# Designing a minibinder against a bacterial CYTH domain-containing protein

The target is a bacterial CYTH domain-containing protein: MNIQQPTVDLLKEKAFLGREFLTWLWFRSEEGGHFVSESGPDGISVSLERFMVLDGGEGLSSETVTCRGLQTELTEAKSALRTGKKVARAHIRLTTGEGEWRFTLDGATLDIKSLKPPATGDQSGEEMEDLALEARILERAYLIEQAVVAVDSLFKAFLLCRTDPQAWKQEKKAISRWIWKESA

The starting minibinder has this sequence: MRSLEDVLIGQLREALESLAEESGIDVGPLLEALDSPPPATPRINPDSIELELRHPDYTLTYRIYFGPGASFLSDSPEPRREVEIERRR

Every structure here is a prediction, and each verdict on binding is computed from those structures, not measured.

## The binder's loops and the target's helices

The first design makes the swap F66->Q, in a binder loop where the phenylalanine rests against target L17, R162 and T163. It comes out behind the starting sequence in the prediction. Q66 keeps only the contact with L17, probably because a slim, polar side chain cannot cover the surface that the ring does.

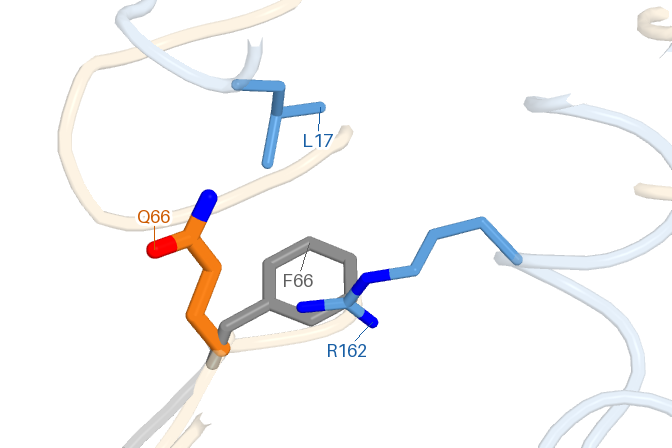
F66->Q near target L17 and R162, with the old side chain in gray, the new one in orange and target residues in blue. Throughout, dashed lines are the polar contacts of just the one model drawn; the text counts only contacts that most of the models share.

Binder P79, a loop residue that just grazes target R162, is changed next: P79->W. The result is a poorer predicted binder, with no reliable placement on the target. Proline may be holding the loop in shape, or tryptophan may be too bulky here.

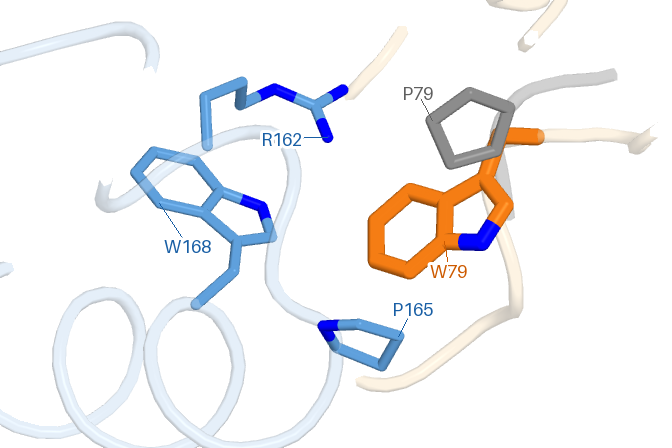
P79->W beside target R162, P165 and W168.

L73->A and D75->N alter one binder loop together. L73 lies against target R82, I179 and W180, while D75 brushes target K172. The pair is predicted to diminish binding, and the model cannot settle on a pose. Lost hydrophobic contact at 73 is a plausible cause, though removing a negative charge near K172 could contribute.

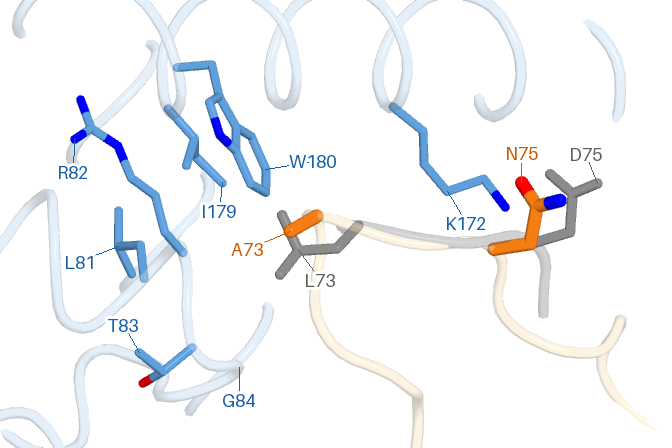
L73->A and D75->N, with target R82, K172, I179 and W180.

Another design combines A70->K with E84->P. The backbone of binder A70 hydrogen-bonds to target E20 and K86, whereas E84 sits in a strand without lasting target contact. This design falls far behind in the prediction and has no dependable pose. Lysine may crowd the loop, and proline may disrupt the strand; their effects cannot be separated.

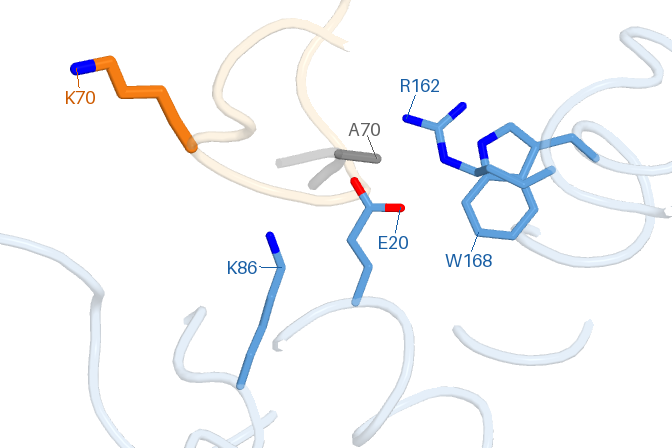
A70->K among target E20, K86, R162 and W168.

Q11->M, I64->S and E78->P come as a group. In the binder's first helix, Q11 hydrogen-bonds to the backbone of target T163. Strand residue I64 leans on that same threonine, and loop residue E78 skims target P165. Together the swaps are predicted to be harmful, leaving the binding mode uncertain. Methionine cannot replace the glutamine's hydrogen bond and serine offers little packing, so a weaker hold on T163 may be responsible.

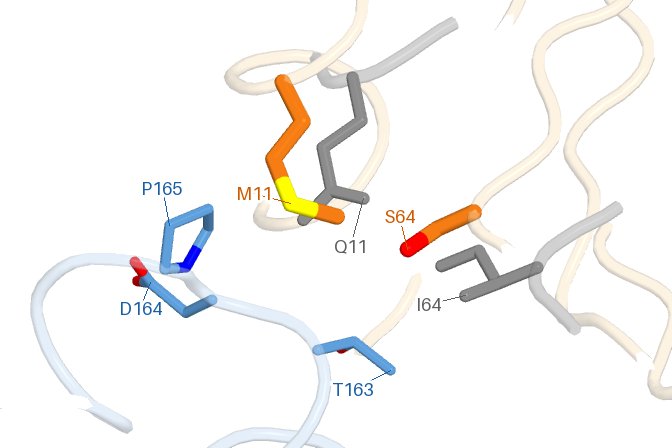
Q11->M and I64->S near target T163, D164 and P165.

F72->E replaces a binder loop residue nestled among target E20, T23, K86, W168, I175 and I179. Predicted binding diminishes, and no trustworthy pose emerges. The likely reason is that glutamate gives up the ring's hydrophobic packing and brings a negative charge close to E20.

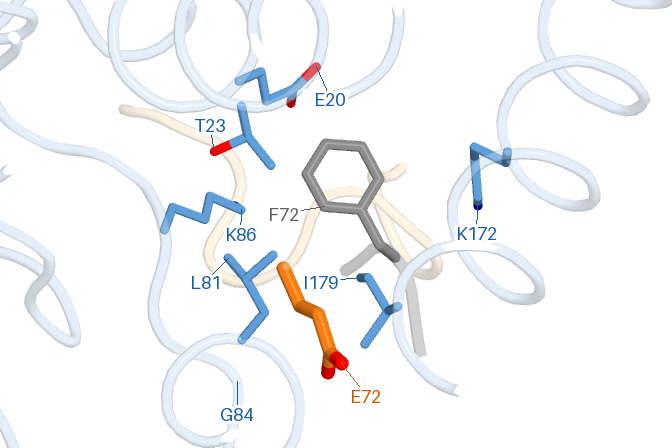
F72->E, with target E20, T23, K86 and I179.

## The edges of the interface

E84->A and E86->A trim binder strand residues that make no sustained contact with the target. They are predicted to be harmless but bring no gain, so the parent sequence is kept. Neither alanine engages the target, which suggests that these side chains matter little to the interface.

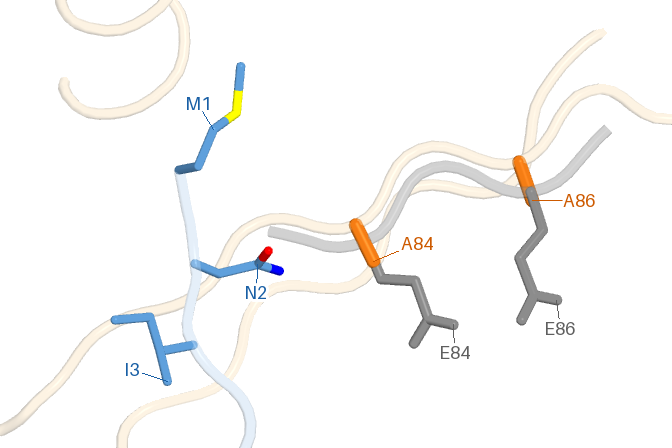
E84->A and E86->A, shown with target M1, N2 and I3.

The next design carries S3->T, L19->H and F66->T. Binder S3 lightly touches target L160, helix residue L19 has no steady partner on the target, and F66 covers target L17, R162 and T163. It is a much poorer predicted binder, without a credible pose. Losing the ring would fit the F66->Q result, but the other swaps may add to the damage, for instance if histidine unsettles the helix.

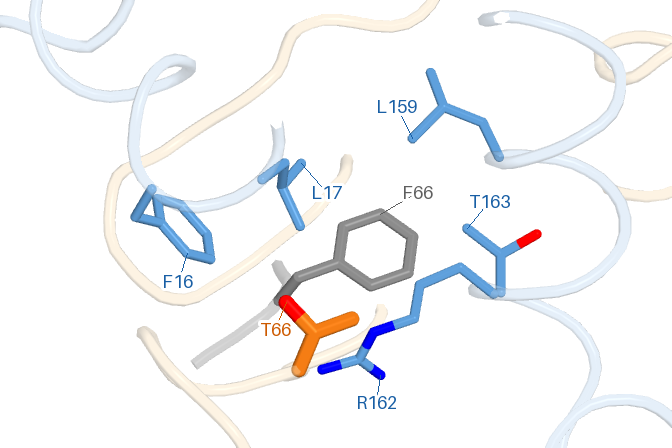
F66->T beside target F16, L17, R162 and T163.

P68->L and A70->R change a binder loop in which P68 stays mostly clear of the target and the A70 backbone bonds to target E20 and K86. The prediction puts this design behind the parent sequence and leaves its pose unresolved. As with lysine, a long positive side chain may fit poorly at 70, although the lost proline could also matter.

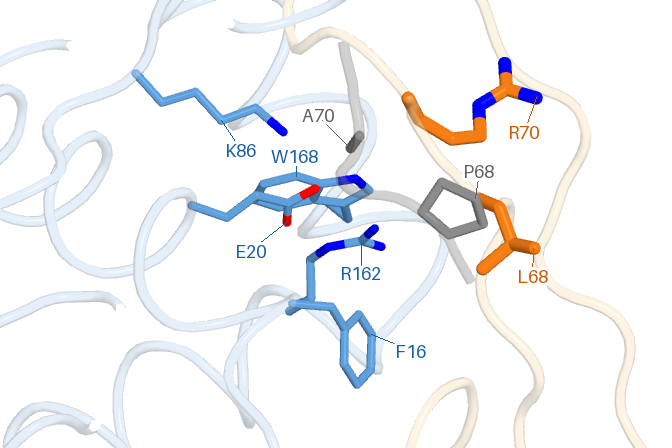
A70->R and P68->L, with target F16, E20, K86 and R162.

E78->K reverses the charge of a binder loop residue that only skims target P165. The swap is predicted to be very harmful, and the complex cannot be modelled with confidence. That faint contact does not explain so large an effect.

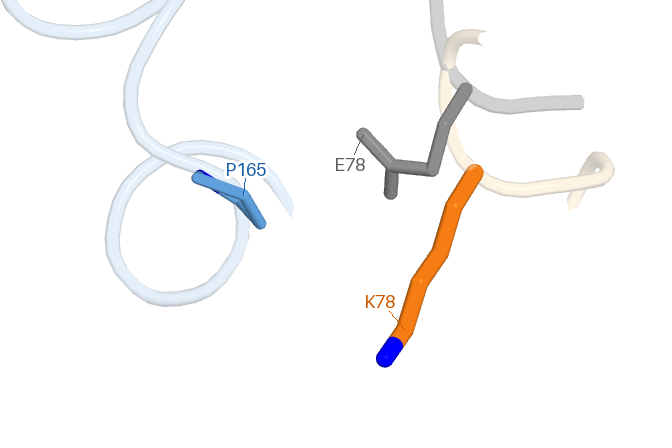
E78->K next to target P165.

P46->G removes a proline from the loop after the binder's first strand, where it has no consistent target contact. This design comes out ahead in the prediction and becomes the parent sequence. G46 lightly touches target E13, K14 and F16, while binder D47 gains contact with target F16 and binder A70 with target W168. Glycine's flexibility probably lets the loop settle closer to the target.

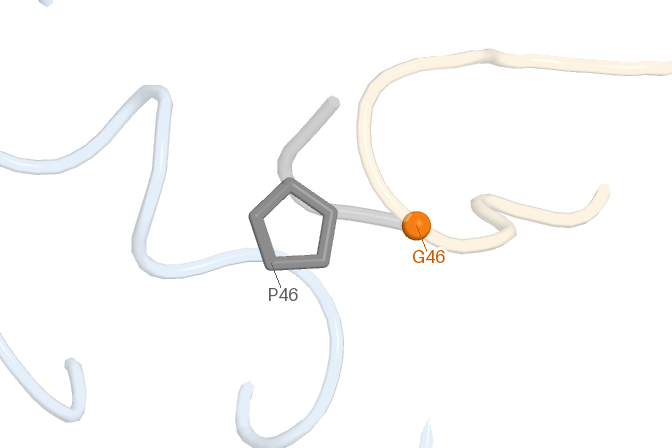
P46->G, with no target residue close enough to be drawn.

Nearby, S48->T adds a methyl group to a binder strand residue that grazes target F16. Predicted binding is essentially unchanged, and the swap is not kept. T48 makes the same marginal contact, so the methyl apparently finds nothing useful to fill.

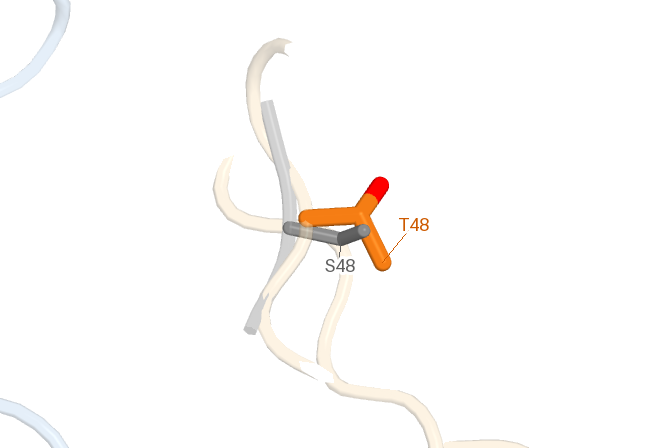
S48->T, with no target residue within drawing range.

S48->T then returns alongside V7->A. Binder S48 brushes target F16, and V7, in the first helix, brushes target L160 and T163. The pair is predicted to boost binding, and both swaps enter the parent sequence. A7 retains only a light touch on L160, and T48 drifts from the target. Binder I44 gains contact with target V8, while binder F66 loses its packing against target L17. Since S48->T alone is neutral, V7->A probably drives the gain, perhaps by letting the binder seat itself a little differently.

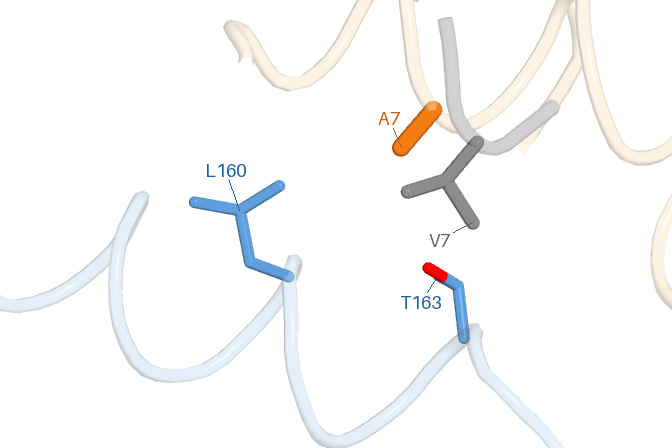
V7->A near target L160 and T163.

## Around target F16, L17 and W180

I49->V, G67->N and L73->F are made together. Binder strand residue I49 presses on target T163. In the binder's loops, G67 grazes target F16, and L73 meets target R82, I179 and W180. The design is a better predicted binder, so all three swaps are carried forward.

F73 keeps the leucine's partners and adds target S176. V49 only brushes target L17 and L159, and N67 still grazes F16. Binder Q11 gains a hydrogen bond to target T163, while binder I44 forms a backbone-to-backbone hydrogen bond with target D9 and contacts target L10. Binder A70 gives up its bond to target E20 and its contact with W168. The larger ring plausibly fills its hydrophobic patch better, but no swap can be credited individually.

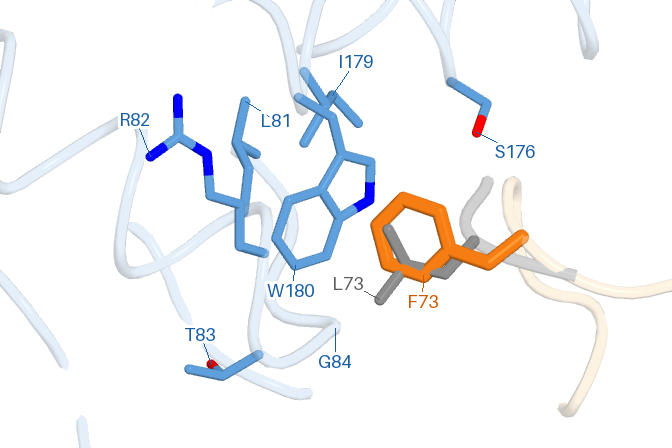
L73->F against target R82, S176, I179 and W180.

The following design has D47->N, L53->V and G69->D. Binder loop residue D47 now lies against target K14, F16 and L17 and hydrogen-bonds to the backbone of F16 and L17. Strand residue L53 and loop residue G69 have no stable target contacts. This combination trails the parent sequence in the prediction. N47 keeps only its packing with F16, and V53 and D69 remain uninvolved. Binder F66 and P68 pick up target T163 and F16 respectively, apparently too little to offset the lost hydrogen bonds.

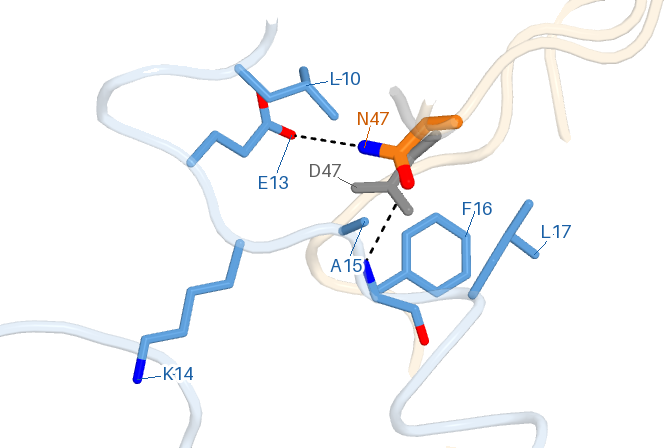
D47->N by target K14, A15, F16 and L17.

D47->N is also made alone, changing the binder side chain that bonds to the backbone of target F16 and L17. It is predicted to be harmful by itself. N47 hardly reaches F16, and binder R43 and I44 lose their hold on target D9, although new contacts appear elsewhere, including binder F73 with target L81. Aspartate's charged carboxylate probably accepts hydrogen bonds from backbone NH groups more effectively than asparagine's neutral amide.

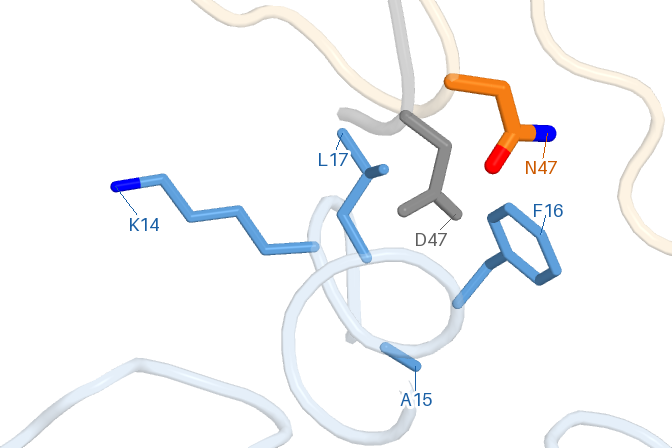
D47->N as a lone swap, with target K14, F16 and L17.

E5->D, L8->E and F66->L span the binder's first helix and a loop. E5 lightly touches target K156, L8 rests on target T163, and F66 now sits against target F16, L17 and R162. Predicted binding drops sharply, and no convincing pose is found. A charge replacing L8 could be costly, and leucine may be yet another inadequate substitute for the ring at 66, but the causes remain entangled.

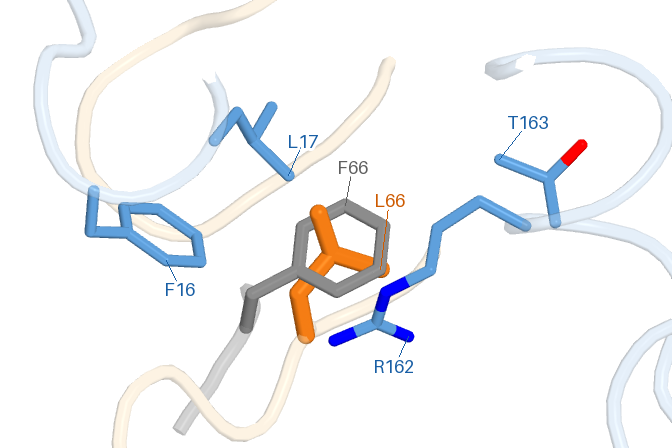
F66->L among target F16, L17, R162 and T163.

A70->S adds a hydroxyl to a binder loop residue that contacts target F16 and bonds through its backbone to target K86. The design comes out behind in the prediction. S70 keeps the K86 bond and gains one to target E20, but no longer lies against F16. Binder D47 loses its bond to the F16 backbone and its packing with L17, and binder R43 loses target D9. The new hydrogen bond seems to cost more than it returns. Together with the lysine and arginine designs, this suggests that position 70 suits a small, nonpolar side chain.

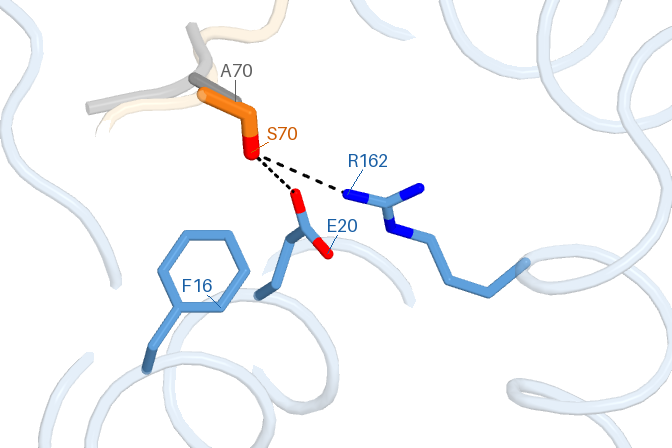
A70->S near target F16, E20 and R162.

## What the target wants from a binder

The best design carries V7->A, P46->G, S48->T, I49->V, G67->N and L73->F. It is a far better predicted binder than the start, with a confidently modelled interface.

Its sequence is: MRSLEDALIGQLREALESLAEESGIDVGPLLEALDSPPPATPRINGDTVELELRHPDYTLTYRIYFNPGASFFSDSPEPRREVEIERRR

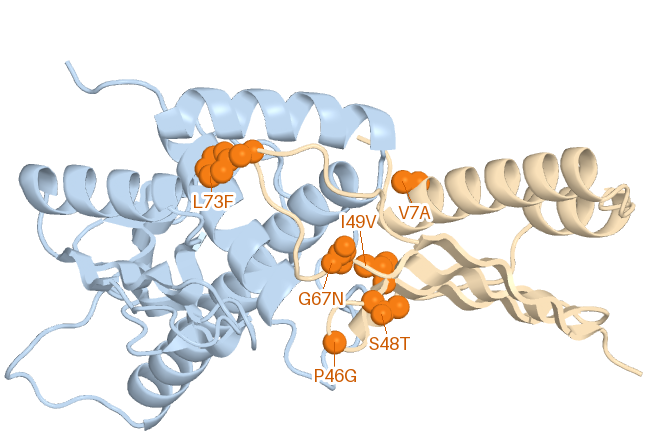
The whole final complex, with the target in pale blue, the binder in pale orange and side chains that differ from the start as orange spheres.

The predictions favor aromatic rings at the binder's main hydrophobic contacts: F66 against target F16, L17 and R162; F72 among target T23, W168 and I175; and, with less direct evidence, F73 against target I179 and W180. Around target T163, the favored design keeps hydrophobic binder L8 and I64, with Q11 and R81 supplying hydrogen bonds.

Along the target's N-terminal stretch, the predictions favor a flexible glycine at binder position 46 and an aspartate at 47 that bonds to the backbone of target F16 and L17. Binder I44 adds packing and pairs its backbone with target D9. Alanine is preferred at binder position 70, and probably at 7.

The swaps predicted to be worth avoiding are those that replace the rings at binder positions 66 and 72 with polar side chains, neutralize D47, or make position 70 larger or more polar. Lysine at 78 and tryptophan at 79 are also disfavored, even though the residues they replace hardly touch the target.